Substitutions in a helical minibinder against the methyltransferase RsmD

The target was the 16S rRNA (guanine(966)-N(2))-methyltransferase RsmD from Mycoplasmatota: MKIIAGKYKNKKLISFSKNTKPTASMVLEAVFNMLYTIDGIVLDLFAGSGQYGFEALSRGASFVYFNDVDKEAYRSLLVNKSNLKLKNELKITQLDYLEALKYYRKKTLFFEIVFLDPPYQFNDEMIAELLDQVSLVSKTIVLERAKKSSVITISNKKIIKEKNYGKKKIIIYQ

The starting design was a 73-residue minibinder: MEEGERLYRKAKRAVERLRKESSEEEMEKYMAFLNAFRKFLRTGGKENEELLREALSRLSAKAIVVFLEEMAR

In silico complex, binder last:
Amino acid sequence: MKIIAGKYKNKKLISFSKNTKPTASMVLEAVFNMLYTIDGIVLDLFAGSGQYGFEALSRGASFVYFNDVDKEAYRSLLVNKSNLKLKNELKITQLDYLEALKYYRKKTLFFEIVFLDPPYQFNDEMIAELLDQVSLVSKTIVLERAKKSSVITISNKKIIKEKNYGKKKIIIYQ
Amino acid sequence: MEEGERLYRKAKRAVERLRKESSEEEMEKYMAFLNAFRKFLRTGGKENEELLREALSRLSAKAIVVFLEEMAR
Repeated sequence: MKIIAGKYKNKKLISFSKNTKPTASMVLEAVFNMLYTIDGIVLDLFAGSGQYGFEALSRGASFVYFNDVDKEAYRSLLVNKSNLKLKNELKITQLDYLEALKYYRKKTLFFEIVFLDPPYQFNDEMIAELLDQVSLVSKTIVLERAKKSSVITISNKKIIKEKNYGKKKIIIYQ
Repeated sequence: MEEGERLYRKAKRAVERLRKESSEEEMEKYMAFLNAFRKFLRTGGKENEELLREALSRLSAKAIVVFLEEMAR
């Protein structure tokens, strides 16, 4: 896996997790093309190896919060931070996503972009709740789901993009 | 807003100056301030002003001086 564009273009990202599938570079590139400009504070809530979050840093994000409950994902994030020689451009946590959201609320954080690539086990009810909570603390939400997944609406945000890429569905709320 | 985004970019320069000597926890405070500042510049309003005041209150005097210096440039 490698960073596609920006300051860290072509730098390699490492994954120790055998249970997480990497996002295809085609999907990642398409997402960032739909977003155009990247700045401000970004959240990668189910980060894995950090493909979304590190790409955002490379493309101009001022700061990225990474979270993943998985121990090997958390380890991958730490190694990738070190390999990119990053110090205080990011914060990495290993929390359940609900505890991470509590953490951000305590800090009164508002994210320009939130990337959500939740596990397959998330059903429509869990996704709706996740979107409701995240919508309160974000400007733009990027949701990655399986292609066959339902499209869930949020009362305070519009769907501005909805596209399929292979077996994936990308929905952008704003 | 062109003026609001111009002021935001000055605040970003201040954060970049502060970054070299800052812990992760200090950087989170600067990010919270930048966040509140940009939101206030974009939208205004009493609630956003209160959030900005709260974020500002958490900054050290040293950090405030750096922000003021960049604003004056």

The site lay across the target's strand residues Ile41, Phe63, Tyr65 and Lys91, bordered by loops carrying Asp39, Ser62, Asn88, Phe110 and Glu112 and a helix carrying Tyr103 and Lys107. The binder laid its second helix along this surface and reached Asn88 from its first. All structures were predicted, and every effect on binding was computed from them rather than measured. Each variant was made from the working design, the best so far, and compared with it; all substituted residues were the binder's.

The first variant changed arginine 19 and glutamate 28, both to methionine. Arg19 had hydrogen bonded to the target's Asn88 and Ser62 backbone, while Glu28 had hydrogen bonded to its Tyr65 and Tyr103 and formed salt bridges with Lys91 and Lys107. The variant ranked far worse, and no reliable complex emerged. Methionine is uncharged and a poor hydrogen bonder, so either polar network could have suffered.

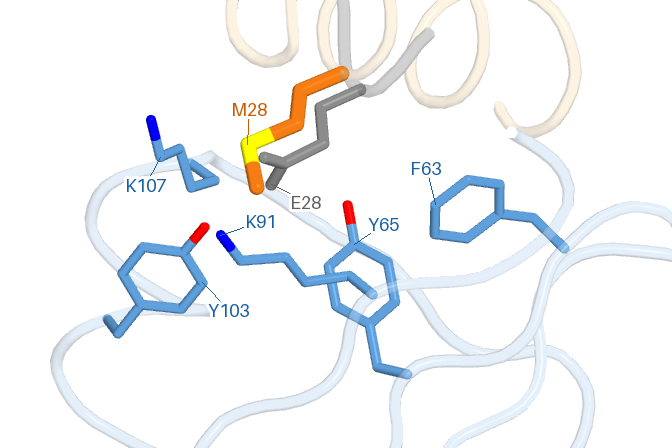
Glutamate 28 to methionine near target Tyr65, Lys91, Tyr103 and Lys107, with the old side chain gray, the new one orange and target residues blue. Throughout, dashed lines are the polar contacts of just the one model drawn; the description keeps to bonds found in a majority of the models.

Next, arginine 19 went to glutamate and alanine 32 to glycine. Besides its hydrogen bonds, Arg19 had rested against the target's Asn88 and Glu89; Ala32 had only grazed Lys107. The predicted loss was large, and the binder's placement became uncertain. Glutamate cannot donate hydrogen bonds as arginine does and might be repelled by Glu89, while glycine may have loosened the helix.

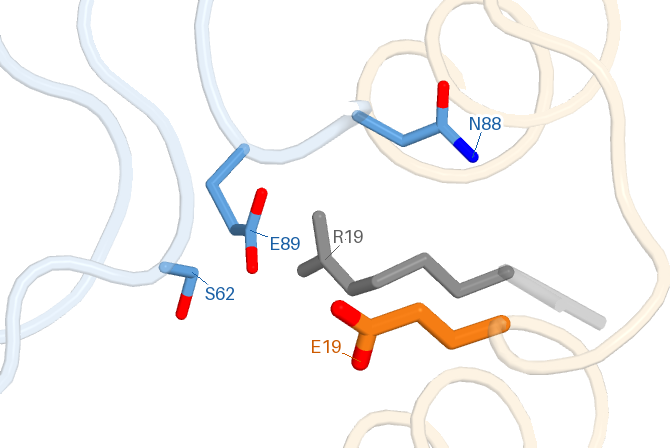
Arginine 19 to glutamate beside target Ser62, Asn88 and Glu89.

Glutamate 28 to isoleucine was paired with arginine 38 to alanine. Glu28 had sat among the target's tyrosines and lysines, and Arg38 had formed salt bridges with its Asp39 and Glu112. This pair was predicted to weaken binding greatly, leaving no trustworthy structure. Both ends of the helix had probably lost their charge complementarity.

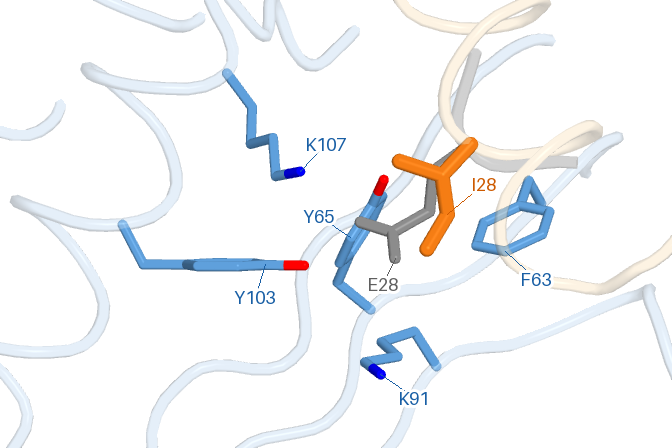
Glutamate 28 to isoleucine among target Tyr65, Lys91, Tyr103 and Lys107.

Another variant combined arginine 38 to serine with arginine 58 to lysine. Arg38 had paired with the target's Asp39 and Glu112, whereas Arg58 had merely brushed Lys107 and Thr108. It underperformed in silico. Neither new residue held a steady contact, and Glu28 lost its hydrogen bond to target Tyr65. The binder's Lys12 now paired with Asp39 and its Met27 met Phe63, but these apparently did not make up for Arg38's salt bridges.

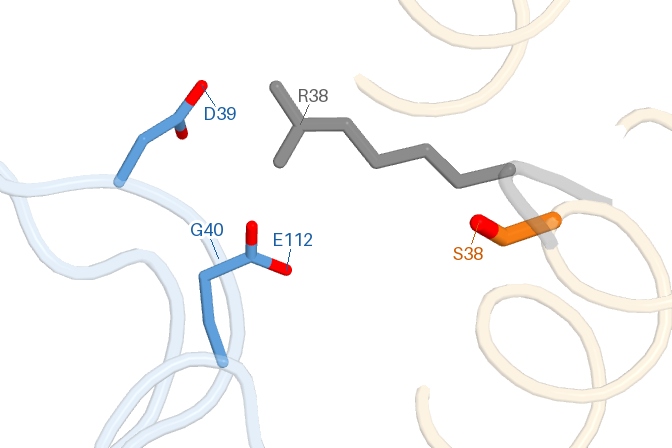
Arginine 38 to serine near target Asp39, Gly40 and Glu112.

Glutamate 28 to lysine came with methionine 31 to leucine. Glu28 had faced the target's Lys91 and Lys107, and Met31 had packed against Ile41 and Phe63. The result ranked far worse, without a dependable binding mode. Placing a positive charge between target lysines was the likeliest cause, although leucine's effect could not be separated.

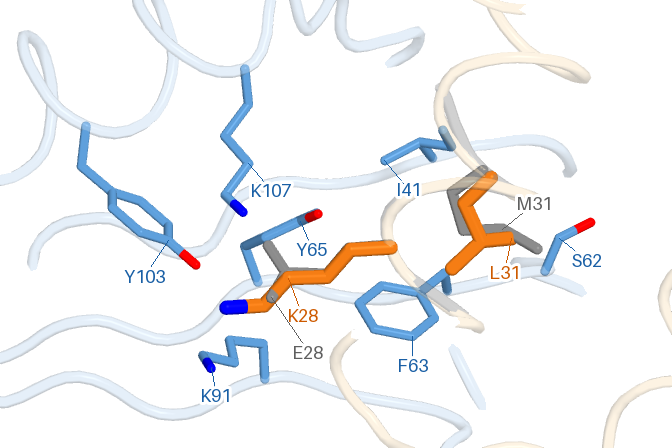
Glutamate 28 to lysine and methionine 31 to leucine, laid onto the earlier design's pose near target Ile41, Phe63, Lys91 and Lys107.

Arginine 19 to histidine and arginine 58 to glutamine altered one residue bonded to the target's Ser62 and Asn88 and another at the fringe near Thr108. A predicted loss followed, and the complex could not be modelled with confidence. Histidine is shorter than arginine and mostly neutral, so it may not have reached the same loops.

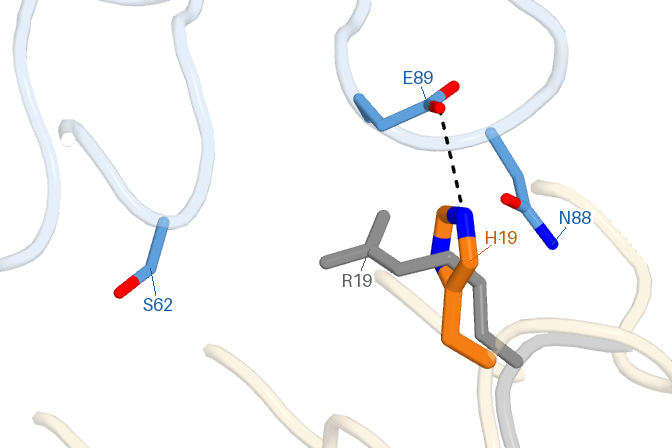
Arginine 19 to histidine beside target Ser62, Asn88 and Glu89.

Asparagine 35 to tryptophan was tested with arginine 42 to leucine. Asn35 had packed against the target's Ile41 and Phe110 and hydrogen bonded to the Phe110 backbone; Arg42 had paired with Glu112, close to the like charge of Lys139. The variant ranked worse and had no settled placement. Tryptophan may have been too bulky here, and leucine could not form a salt bridge.

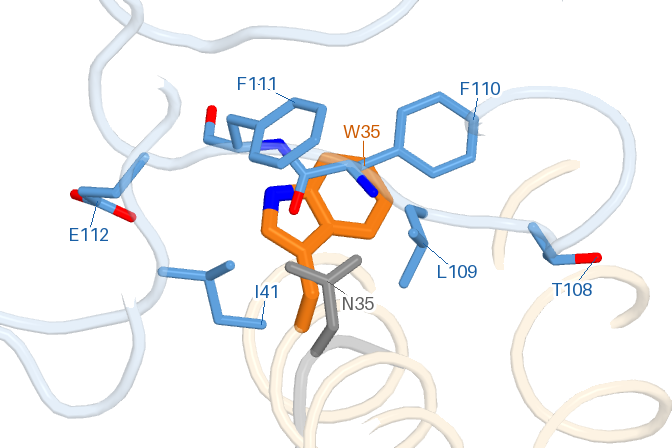
Asparagine 35 to tryptophan near target Ile41, Leu109 and Phe110.

Methionine 31, which lay on the target's Ile41 and Phe63, was then changed to histidine, and valine 65, which had no steady target contact, to leucine. The ranking was essentially unchanged, and the working design was retained. His31 kept the same partners and added Ser62, while Leu65 stayed out of contact. Elsewhere, the binder's Lys39 packed against Phe110, and Arg19 stopped packing against Asn88. The nonpolar patch seemed able to accept a moderately sized polar ring.

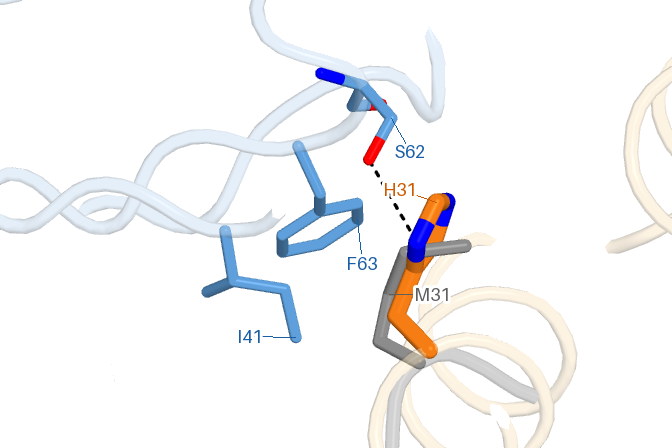
Methionine 31 to histidine against target Ile41, Ser62 and Phe63.

Leucine 34 to glutamate accompanied lysine 39 to arginine. Leu34 had made no lasting contact, and Lys39 had only skimmed the target's Phe110. This variant outperformed the working design in silico and replaced it. Arg39 packed against Phe110, Glu34 lightly touched Ser62, and the binder's Met31 also reached Ser62. Arginine's flat guanidinium group suits an aromatic ring, a plausible explanation, though the substitutions were not tested apart.

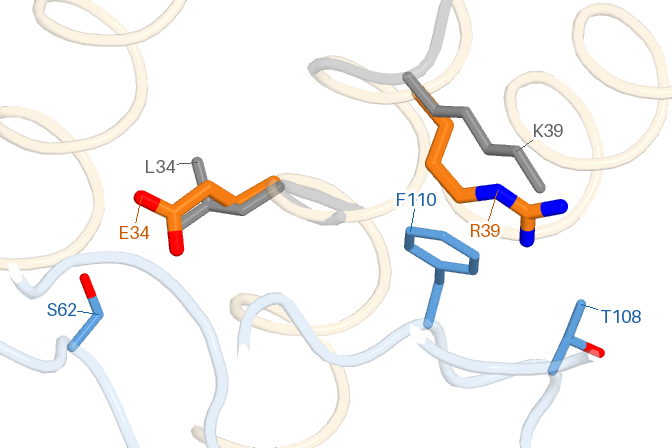
Lysine 39 to arginine and leucine 34 to glutamate near target Ser62, Thr108 and Phe110.

On this background, arginine 19 went to glutamine and asparagine 35 to lysine. The old residues had hydrogen bonded to the target's Ser62 and Asn88 and to its Phe110 backbone, respectively. Binding was predicted to weaken sharply, with no credible complex. Glutamine lacks arginine's reach and charge, and lysine was perhaps too long for position 35.

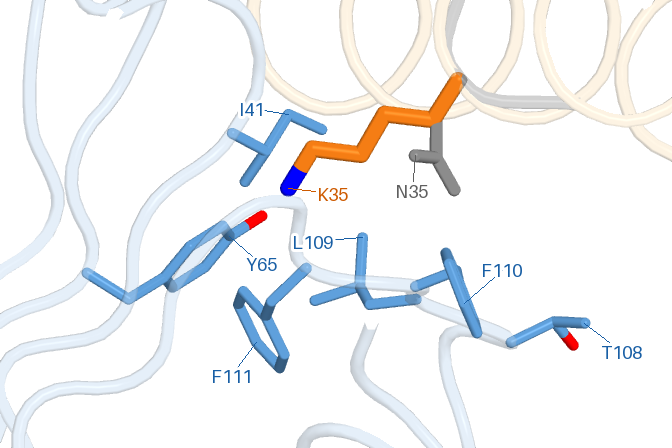
Asparagine 35 to lysine, laid onto the earlier design's pose near target Ile41, Leu109 and Phe110.

Arginine 19 to leucine and arginine 42 to lysine altered the contacts with the target's Ser62 and Asn88 on one side and Glu112 on the other. The variant underperformed badly in silico, and its position was unresolved. Since lysine preserved the charge at 42, suspicion fell mainly on leucine, whose side chain cannot hydrogen bond.

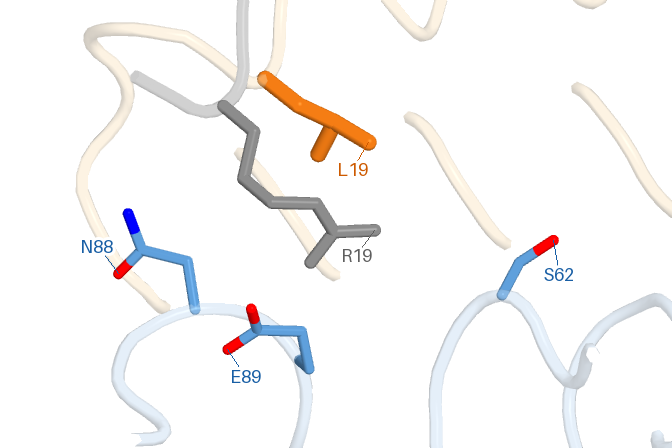
Arginine 19 to leucine beside target Ser62, Asn88 and Glu89.

Methionine 31 to phenylalanine was combined with arginine 39 back to lysine. Met31 had touched the target's Ile41, Ser62 and Phe63, and Arg39 its Phe110. The combination ranked worse. Phe31 kept Ile41 and Phe63 but lost Ser62, and Lys39 made no steady contact, although the binder's Met27 gained Phe63. This fitted a preference for arginine at 39, but the larger ring at 31 might also have been costly.

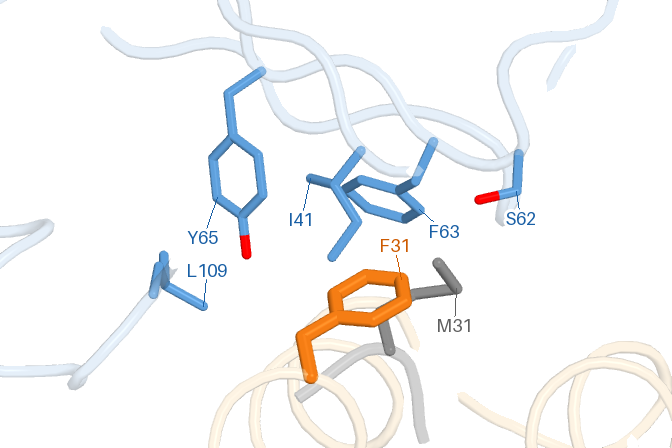
Methionine 31 to phenylalanine near target Ile41, Ser62 and Phe63.

Arginine 19, bonded to the target's Ser62 and Asn88, was next changed to threonine, and arginine 38, paired with its Asp39 and Glu112, to glutamate. There was a large predicted loss and no convincing arrangement of the chains. Threonine was probably too short, while glutamate would have faced an acidic patch.

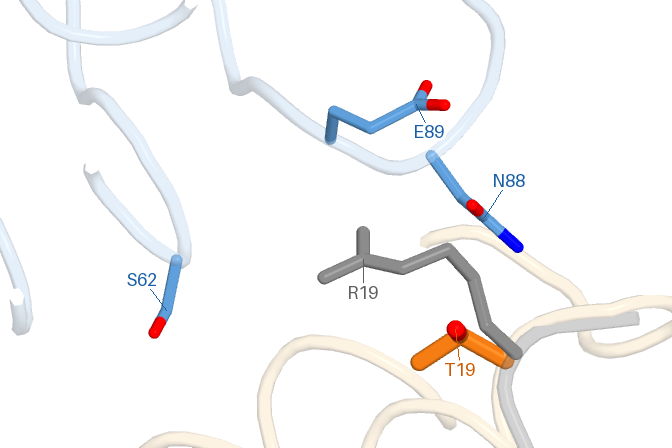
Arginine 19 to threonine, laid onto the earlier design's pose beside target Ser62, Asn88 and Glu89.

Arginine 19 to histidine recurred, now with asparagine 35 to glutamine, at the positions that had bonded to the target's Asn88 loop and Phe110 backbone. The variant ranked far worse, and its contacts could not be assigned reliably. Histidine had already featured in a predicted loss, and glutamine's extra methylene may have displaced the amide from its partner.

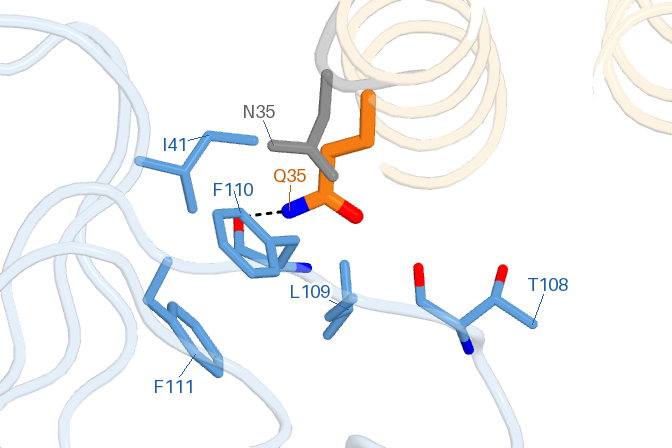
Asparagine 35 to glutamine near target Ile41, Leu109 and Phe110.

Glutamate 28 to isoleucine also returned, with arginine 38 to lysine. Glu28 had engaged the target's Tyr65, Tyr103, Lys91 and Lys107, and Arg38 its Asp39 and Glu112. These substitutions were predicted to weaken binding severely and yielded no dependable complex. Keeping a positive charge at 38 was not enough, which suggested that the Glu28 carboxylate mattered, though lysine might also have been a poor stand-in.

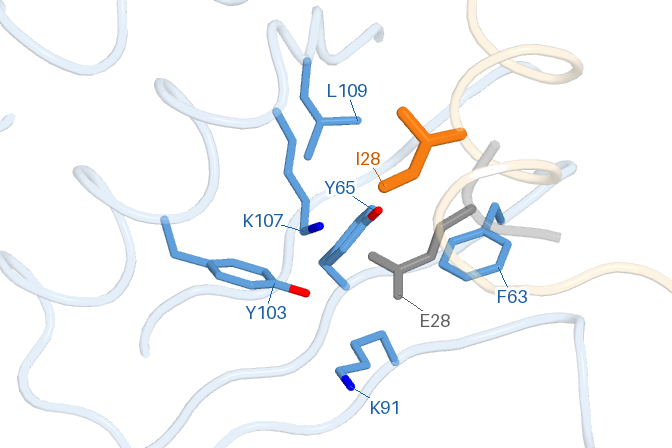
Glutamate 28 to isoleucine among target Phe63, Tyr65, Lys91, Tyr103 and Lys107.

Serine 22 to alanine was made with asparagine 35 to serine. Ser22 had hydrogen bonded through its backbone to the target's Asn88, and Asn35 had touched Ile41 and bonded to the Phe110 backbone. The variant ranked far better and became the working design. Ser35 kept the hydrogen bond and packing with Phe110, while Ala22 only grazed Asn88. New packing joined the binder's Met27 to Phe63, Glu28 to Tyr103 and Arg42 to Lys139. However, Glu24 left Lys91, Met31 left Ser62, and Glu28 lost its salt bridge to Lys107. The smaller serine may have let the helix settle more favorably, but Ala22 could have contributed, and the contacts alone did not explain so large a gain.

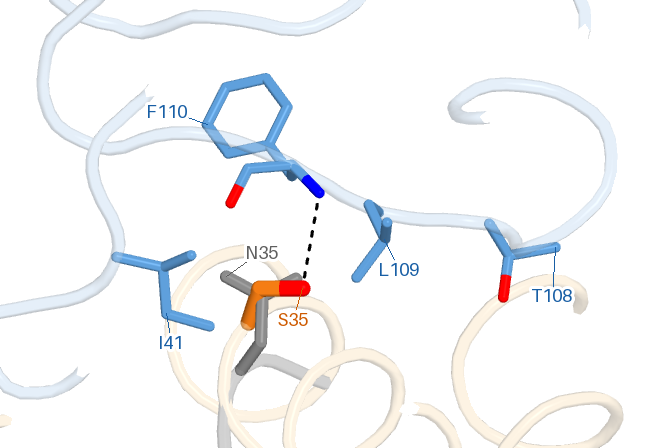
Asparagine 35 to serine near target Ile41, Leu109 and Phe110.

Alanine 36 to glutamine was joined by glutamate 54 to isoleucine. Ala36 had lacked a steady partner, and Glu54, in the third helix, had lightly touched the target's Thr108. The pair was predicted to strengthen binding and was carried forward. Both new side chains packed against Thr108, and Gln36 hydrogen bonded to its backbone. The binder's Glu28 regained Tyr65 packing and the Lys107 salt bridge, and Ser35 met Ile41. Enclosing Thr108 probably extended the interface, with the credit undivided between the substitutions.

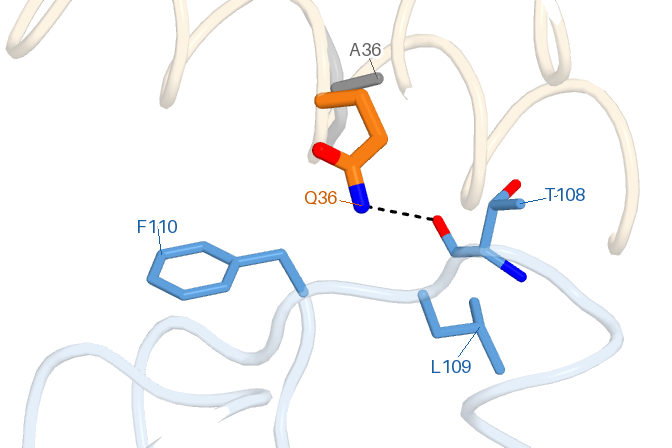
Alanine 36 to glutamine near target Thr108, Leu109 and Phe110.

That variant was the best overall, ranking far better than the start, with a confidently predicted interface. It carried Ala22, Glu34, Ser35, Gln36, Arg39 and Ile54: MEEGERLYRKAKRAVERLRKEASEEEMEKYMAFESQFRRFLRTGGKENEELLRIALSRLSAKAIVVFLEEMAR

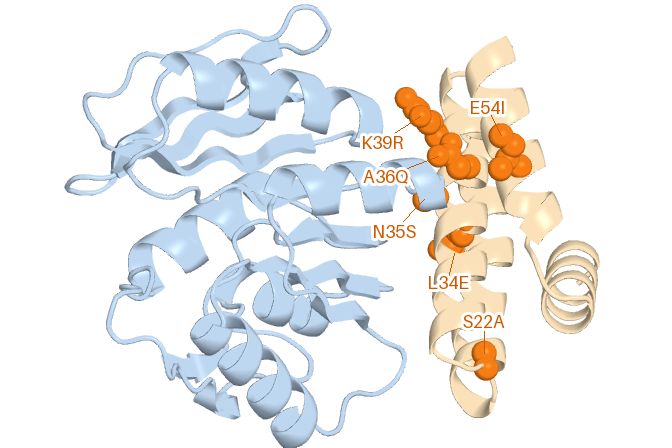
The whole final complex, with the target pale blue, the binder pale orange and side chains that differ from the start as orange spheres.

The predictions favored a binder that matched the target's polar border. They kept Arg19 against the target's Ser62 and Asn88, Glu28 among its Tyr65, Tyr103 and Lys107, and Arg38 and Arg42 at the acidic patch of Asp39 and Glu112. Every variant altering one of these ranked worse, although each also carried a second substitution.

In the center, the predictions favored methionine, or perhaps histidine, at binder position 31 over the target's Ile41 and Phe63, and a small hydrogen-bonding residue at 35 beside the Phe110 backbone. They also favored arginine at 39 against Phe110, with glutamine at 36 and a nonpolar side chain at 54 around Thr108. They disfavored reversed charges or nonpolar replacements at the charged anchors, shorter side chains at 19, and anything larger than asparagine at 35.